Edits to a minibinder against TusB

The target is the bacterial sulfurtransferase complex subunit TusB: MSNLYLVDKIYGQNGLKIAQSDPDAKVVLIQDGVYLDASALAAKGAKVYAVAPDVERRGLSGKLSGSVEIIDYDQLVDLIVANKVINFA

The starting design is a 92-residue minibinder: SLERILKRKLKKVLRAVSDYQERYGPGTLFFEGEISPDGILYYIVRFRDAVIGEVVQVAVVPDPEDKEDSDVEELRRLLEELARRKLAYLAQ

Computed backbone of the complex, before any changes:
Amino acid sequence: MSNLYLVDKIYGQNGLKIAQSDPDAKVVLIQDGVYLDASALAAKGAKVYAVAPDVERRGLSGKLSGSVEIIDYDQLVDLIVANKVINFA
Amino acid sequence: SLERILKRKLKKVLRAVSDYQERYGPGTLFFEGEISPDGILYYIVRFRDAVIGEVVQVAVVPDPEDKEDSDVEELRRLLEELARRKLAYLAQ
Repeated sequence: MSNLYLVDKIYGQNGLKIAQSDPDAKVVLIQDGVYLDASALAAKGAKVYAVAPDVERRGLSGKLSGSVEIIDYDQLVDLIVANKVINFA
Repeated sequence: SLERILKRKLKKVLRAVSDYQERYGPGTLFFEGEISPDGILYYIVRFRDAVIGEVVQVAVVPDPEDKEDSDVEELRRLLEELARRKLAYLAQ
């Protein structure tokens, strides 16, 4: 079981910093967290996701790093129930 | 299975919150996993509106006898109340 970091804007930088020292981290950018730059974390091989409705609503489709995987609500729910959720919002 | 029920309810929660945000503006969504004394995984889900700072909360429980998904329906009612309070606040 890995930690799943749900990262929003206000506390998201703290979440990204903590996730860097977690070798099994999975990070999901939610809401305004989709504006955060997680490319350095993804470059280290961490699993970084962004929620499709949050990306689309903000006009960011096609503008996130290619190493960030865009997921739908089905995929998000699968991640939530399979991991230990840690909120940074 | 209980997991399938839980996933279905959580997806409905995500849709309900998304509908609120499209109509009334953004907020923050939190998921806290809990284990009941009987070992059953459930979630406390909280949503805080970004403008008025008010929070709504529901426990999402995988209950096979709850065919109406009453916890999701309660969240929808709470979001409607939150929307009414937000519109009243903005009208001041």

The site has a helical side and a strand side. The binder's first helix lies along target Y73, L76, V77 and V81, with salt bridges to target D74, D78 and R57. Its first strand makes a backbone hydrogen bond to target N87, and its second strand reaches target I80 and V81. Nothing here is measured: a model predicts each structure, and its score for the interface decides each outcome. Every step is compared with the working design, the best variant so far.

1. K7R, in the binder's first helix, underperforms the starting design in silico. Arginine keeps the salt bridge to target D78 and the packing on V77 and D78, but loses lysine's contact with target V81. Binder L6 also leaves V81, while binder Q21 gains contact with target Q31. Thinner coverage of V81 may be the cost.

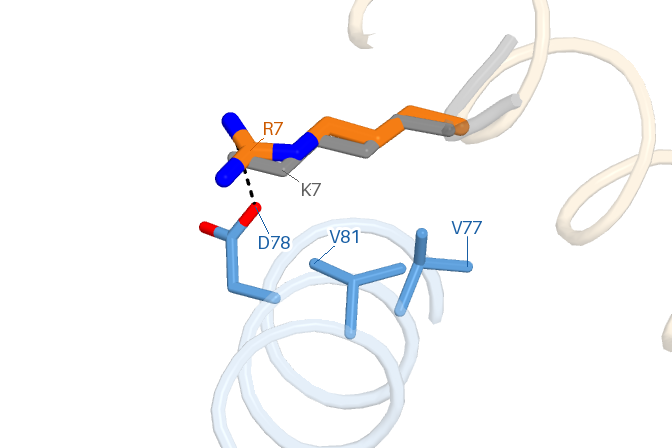
K7R beside target V77, D78 and V81, with the old side chain gray, the new one orange and target residues blue. Dashes in these pictures mark polar contacts in a single prediction; the text counts only contacts that most of the models share.

2. F31Y, in the first strand, is inferior by the score. Both rings pack against target L6 and I80, and the backbone hydrogen bond to target N87 persists. The contacts do not explain the drop, though a hydroxyl may be unwelcome among these nonpolar side chains.

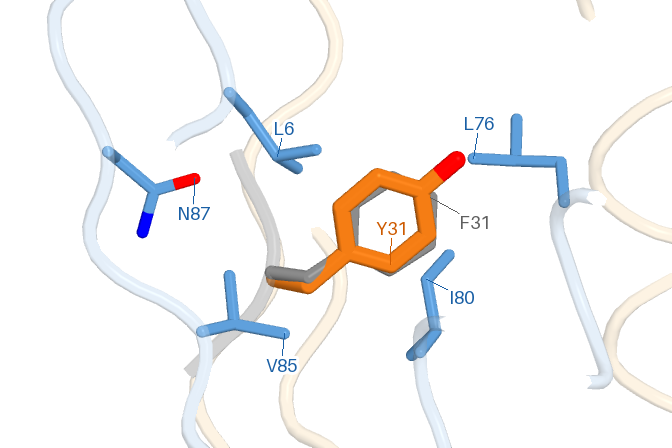
F31Y with target L6, L76, I80, V85 and N87.

3. S18A in the first helix, together with F31R, is far less likely to bind, by the model. Alanine gives up serine's hydrogen bonds to target R57 and Y73. Arginine loses the packing on target L6 and I80 and the backbone bond to N87, instead touching target V85 and bonding to the backbone of I80 and N83. Binder Y43 also loses its hydrogen bond. Removing the ring from a hydrophobic patch is a plausible cause, but this step cannot separate the edits.

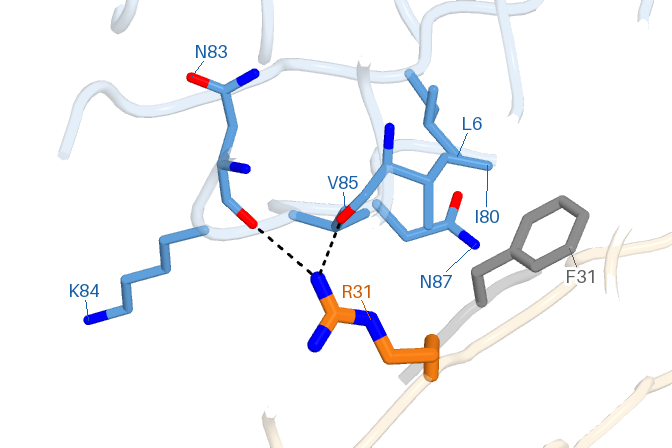
F31R among target L6, I80, N83, V85 and N87.

4. S18A with the first-strand edit F30A is about level by the score, and is not kept. The serine's hydrogen bonds vanish again, and binder A30 retains contact with target N87 but not A89. Unless the edits offset each other, neither original side chain is essential, which suggests that F31R does most of the damage in step 3.

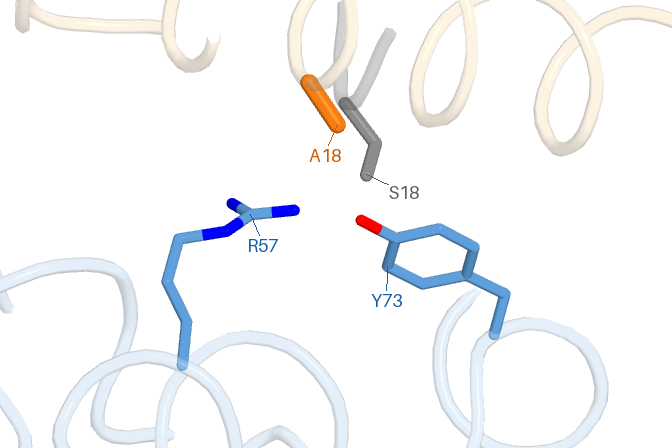
S18A next to target R57 and Y73.

5. L14Q in the first helix, paired with F30W, underperforms by a wide margin in silico. The model cannot place this variant reliably, so there are no new contacts to read. Binder L14 normally rests against target Y73 and L76, a surface that probably suits a polar amide poorly. Tryptophan might also crowd target N87 and A89.

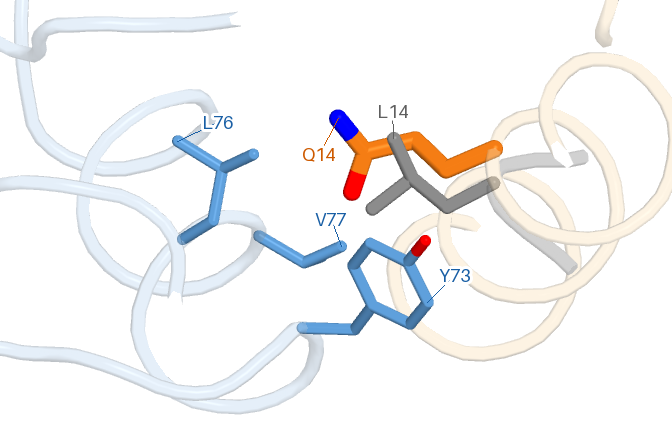
L14Q with target Y73, L76 and V77.

6. K11W in the first helix and L29I in the first strand are together superior by the score, and both enter the working design. Tryptophan trades lysine's salt bridge to target D74 for a hydrogen bond and adds packing on target Y73. Isoleucine, like leucine, only grazes target I30 and N87, and now brushes Q31. The added ring contact is a plausible explanation, although neither edit is tested alone.

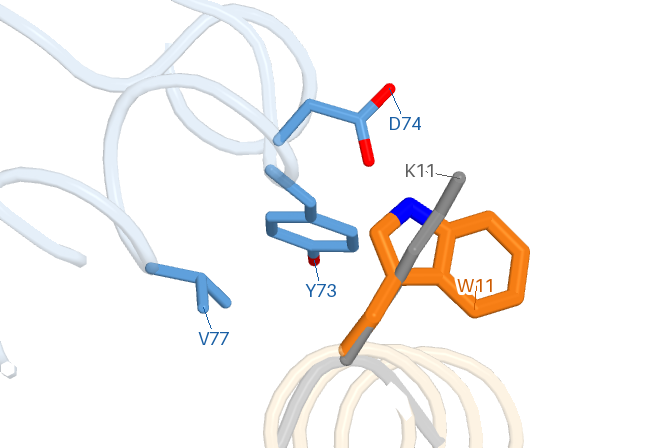
K11W beside target Y73, D74 and V77.

7. W11Y with F30Q outperforms the working design in silico, and both edits carry forward. Tyrosine still lies against target Y73 and D74, without tryptophan's hydrogen bond. Glutamine keeps the contact with target N87 and adds a hydrogen bond to the backbone of target A89. An amide may suit this polar edge better than a phenyl ring, but the gain belongs to the pair.

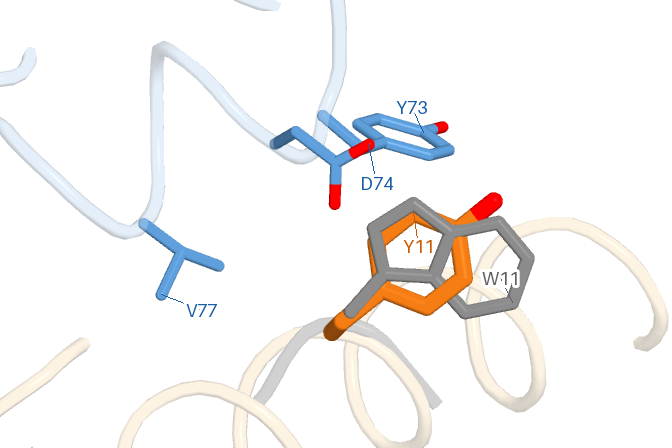
W11Y with target Y73, D74 and V77.

8. G27N, in the first strand, is more likely to bind, by the model, and is kept. Glycine hardly reaches target D8 and Q31, whereas asparagine hydrogen-bonds to Q31. Binder Q21 gives up its own bond to Q31, packs against target R57 and bonds to R58. The benefit may come from this rearrangement, in which two binder side chains engage more of the polar surface.

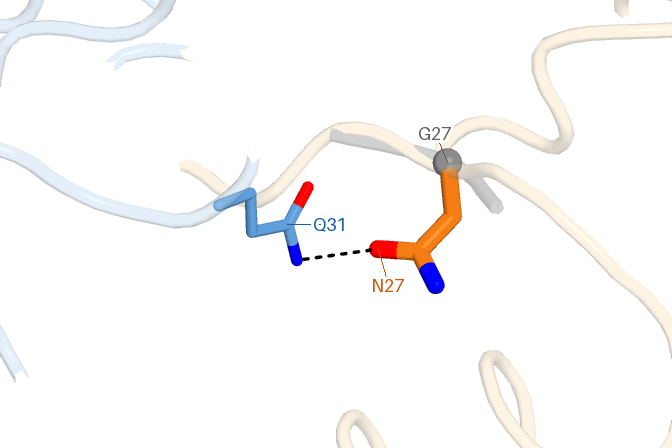
G27N next to target Q31.

9. Y11K with Q21V, both in the first helix, is inferior by the score. Lysine restores the salt bridge to target D74 but loses the packing on Y73. Valine still touches target R57 but has no polar group to bond to R58. Either loss could matter, and the recovered charge pair evidently does not make up the difference.

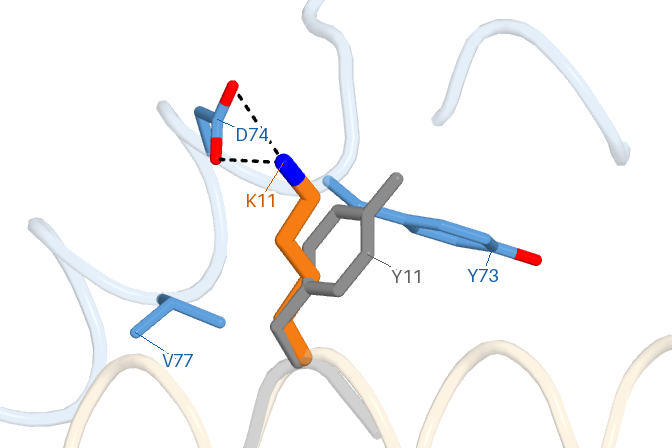
Y11K alongside target Y73, D74 and V77.

10. K7W makes the design far less likely to bind, by the model, which finds no dependable arrangement for the complex. Lysine lays its aliphatic stem across target V77 and V81 and pairs its charge with D78. Tryptophan cannot form that salt bridge, and its rigid ring may be too bulky for the space.

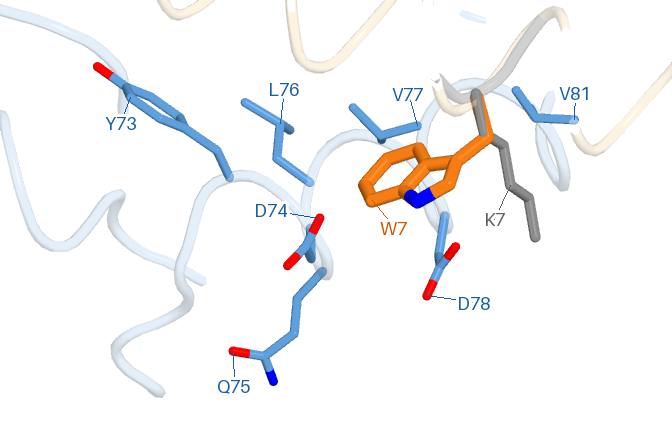
K7W, with the variant laid onto the earlier design's pose, near target V77, D78, V81 and their neighbours.

11. L41V, in the second strand, performs about the same in silico and is set aside. Leucine only skims target V81, and the shorter valine makes no consistent contact with the target. There seems to be little here to lose.

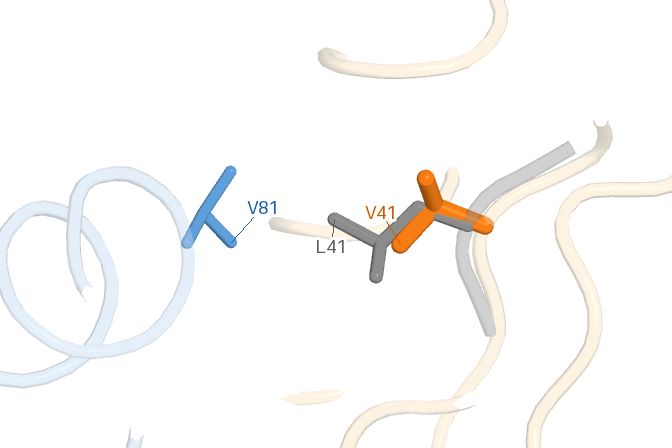
L41V with target V81.

12. Y43L, also in the second strand, is far inferior by the score. Tyrosine both packs against target I80 and hydrogen-bonds to its backbone. Leucine has no hydroxyl and scarcely reaches I80, and a new contact between binder L10 and I80 does not compensate. This single edit shows that the prediction depends on Y43, probably for both its reach and its polar tip.

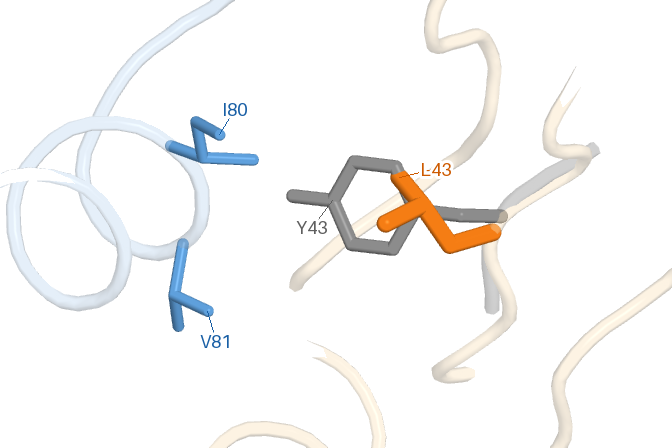
Y43L beside target I80 and V81.

13. K7L with Q30Y underperforms heavily in silico, leaving no trustworthy model of the complex. Leucine cannot supply the salt bridge to target D78, and tyrosine replaces the amide that bonds to the backbone of target A89. The result fits the sensitivity of binder position 7 in steps 1 and 10, but Q30Y may contribute too.

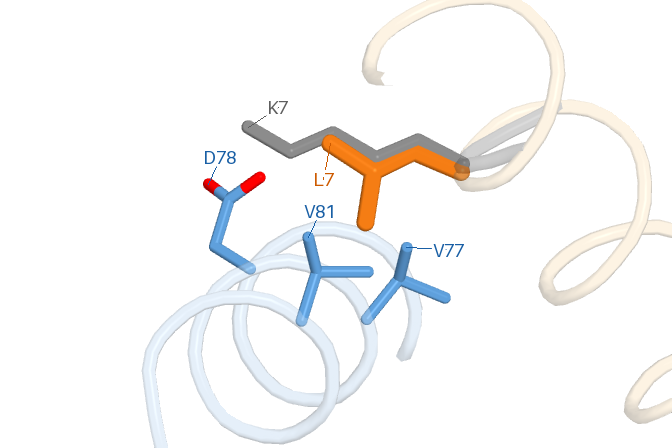
K7L, with the variant overlaid on the earlier design's pose, near target V77, D78 and V81.

14. N27Y is about as likely to bind, by the model, so N27 stays. Tyrosine preserves the hydrogen bond to target Q31 and adds packing there. Binder Q21 switches its bond from target R58 to Q31, binder T28 gains one to target D8, and binder S18 loses its bonds to target R57 and Y73. These shifts may cancel, with the bond from position 27 to Q31 common to both designs.

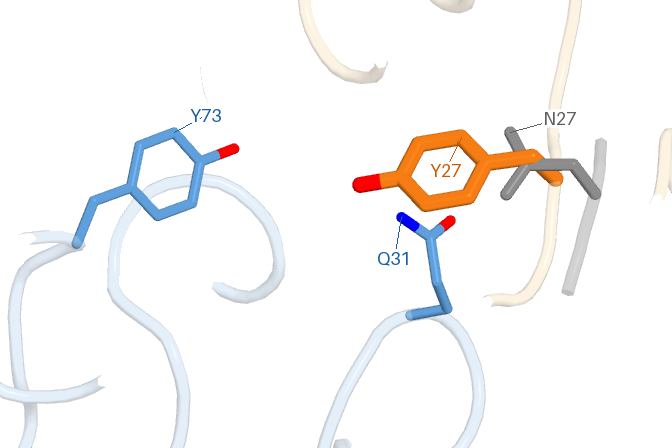
N27Y with target Q31 and Y73.

15. I29V with L41R is on a par with the working design by the score, and neither edit is kept. Valine touches target I30, Q31 and A89 as lightly as isoleucine does. Arginine reaches target V81, packing against it and bonding to its backbone. The extra contact brings no evident gain, perhaps because it sits at the rim of the interface.

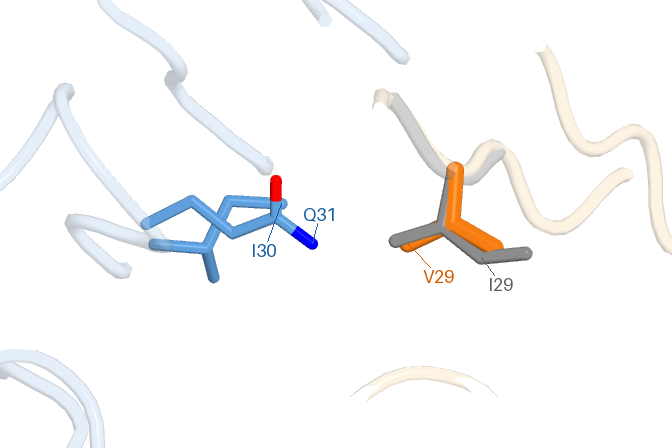
I29V near target I30 and Q31.

16. Y11H roughly matches the working design in silico, and Y11 remains. Histidine keeps the packing on target Y73 and exchanges packing on D74 for a hydrogen bond. Tryptophan, tyrosine and histidine all reach Y73 where lysine does not, which suggests that a ring matters more here than the way D74 is engaged.

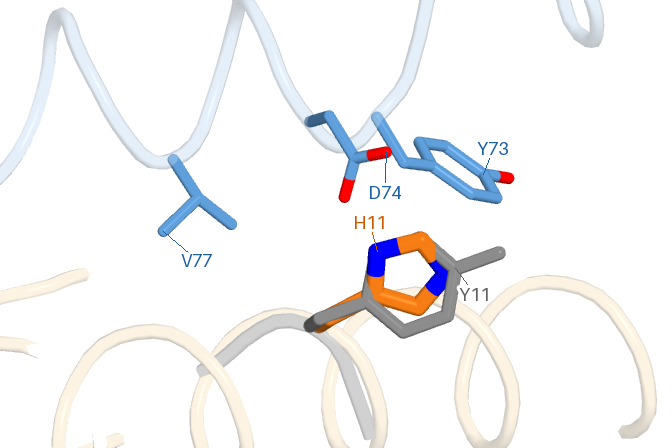
Y11H beside target Y73, D74 and V77.

17. E22D, in the first helix, is essentially unchanged by the score and is not adopted. Glutamate forms a salt bridge with target R57 in the starting design but makes only glancing contact in the working design. Aspartate restores the bridge to no apparent benefit, possibly because binder S18 and Q21 already engage R57.

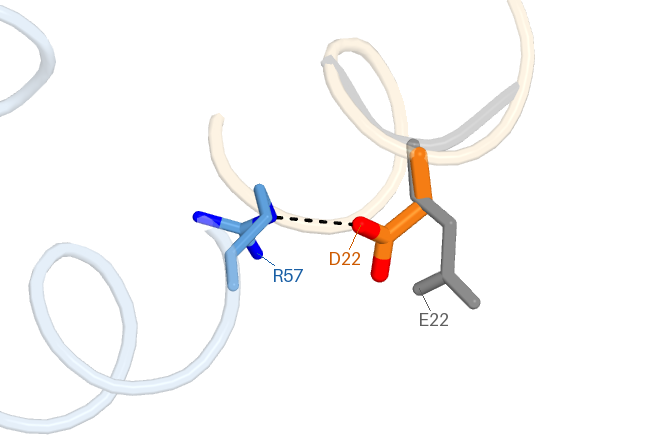
E22D next to target R57.

The best design overall is the working design from step 8. It carries K11Y, G27N, L29I and F30Q relative to the start, is far superior to it by the score, and has a confidently predicted interface.

Its sequence is: SLERILKRKLYKVLRAVSDYQERYGPNTIQFEGEISPDGILYYIVRFRDAVIGEVVQVAVVPDPEDKEDSDVEELRRLLEELARRKLAYLAQ

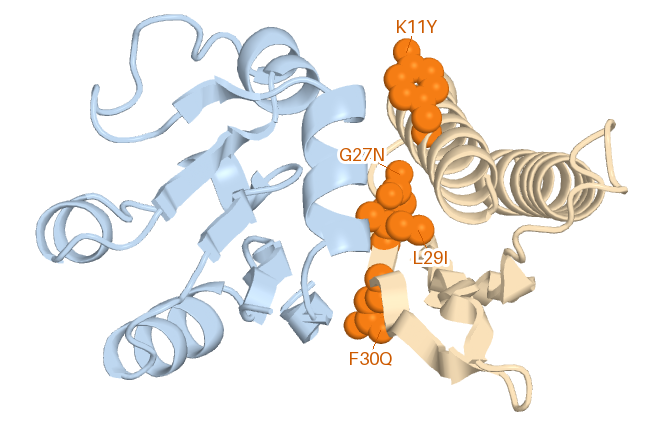
The whole final complex, with the target pale blue, the binder pale orange and the side chains that differ from the start as orange spheres.

The predictions favor a binder that covers the hydrophobic stretch from target Y73 to V81 and anchors that packing with polar contacts. Single edits give the clearest support to three binder residues: K7, which spans target V77 and V81 and pairs with D78; F31, whose nonpolar ring meets target L6 and I80; and Y43, which reaches the backbone of target I80. Binder L10 and L14 add nonpolar packing, though L10 is never varied and L14 changes only in a pair.

Around this core, the model favors a side chain at binder position 27 that can hydrogen-bond to target Q31, either asparagine or tyrosine. Less directly, it favors a ring at position 11 against target Y73, and glutamines at 21 and 30 bonding to target R58 and the backbone of A89. Binder positions 18, 22, 29 and 41 appear tolerant of the substitutions tried.

The predictions argue against arginine or tryptophan at binder position 7, a hydroxyl on the ring at 31, and a shorter aliphatic residue at 43. Paired edits also cast doubt on leucine at 7, a polar residue at 14, a charge at 31 and rings larger than phenylalanine at 30. An extra salt bridge or hydrogen bond at the rim does not by itself ensure better predicted binding.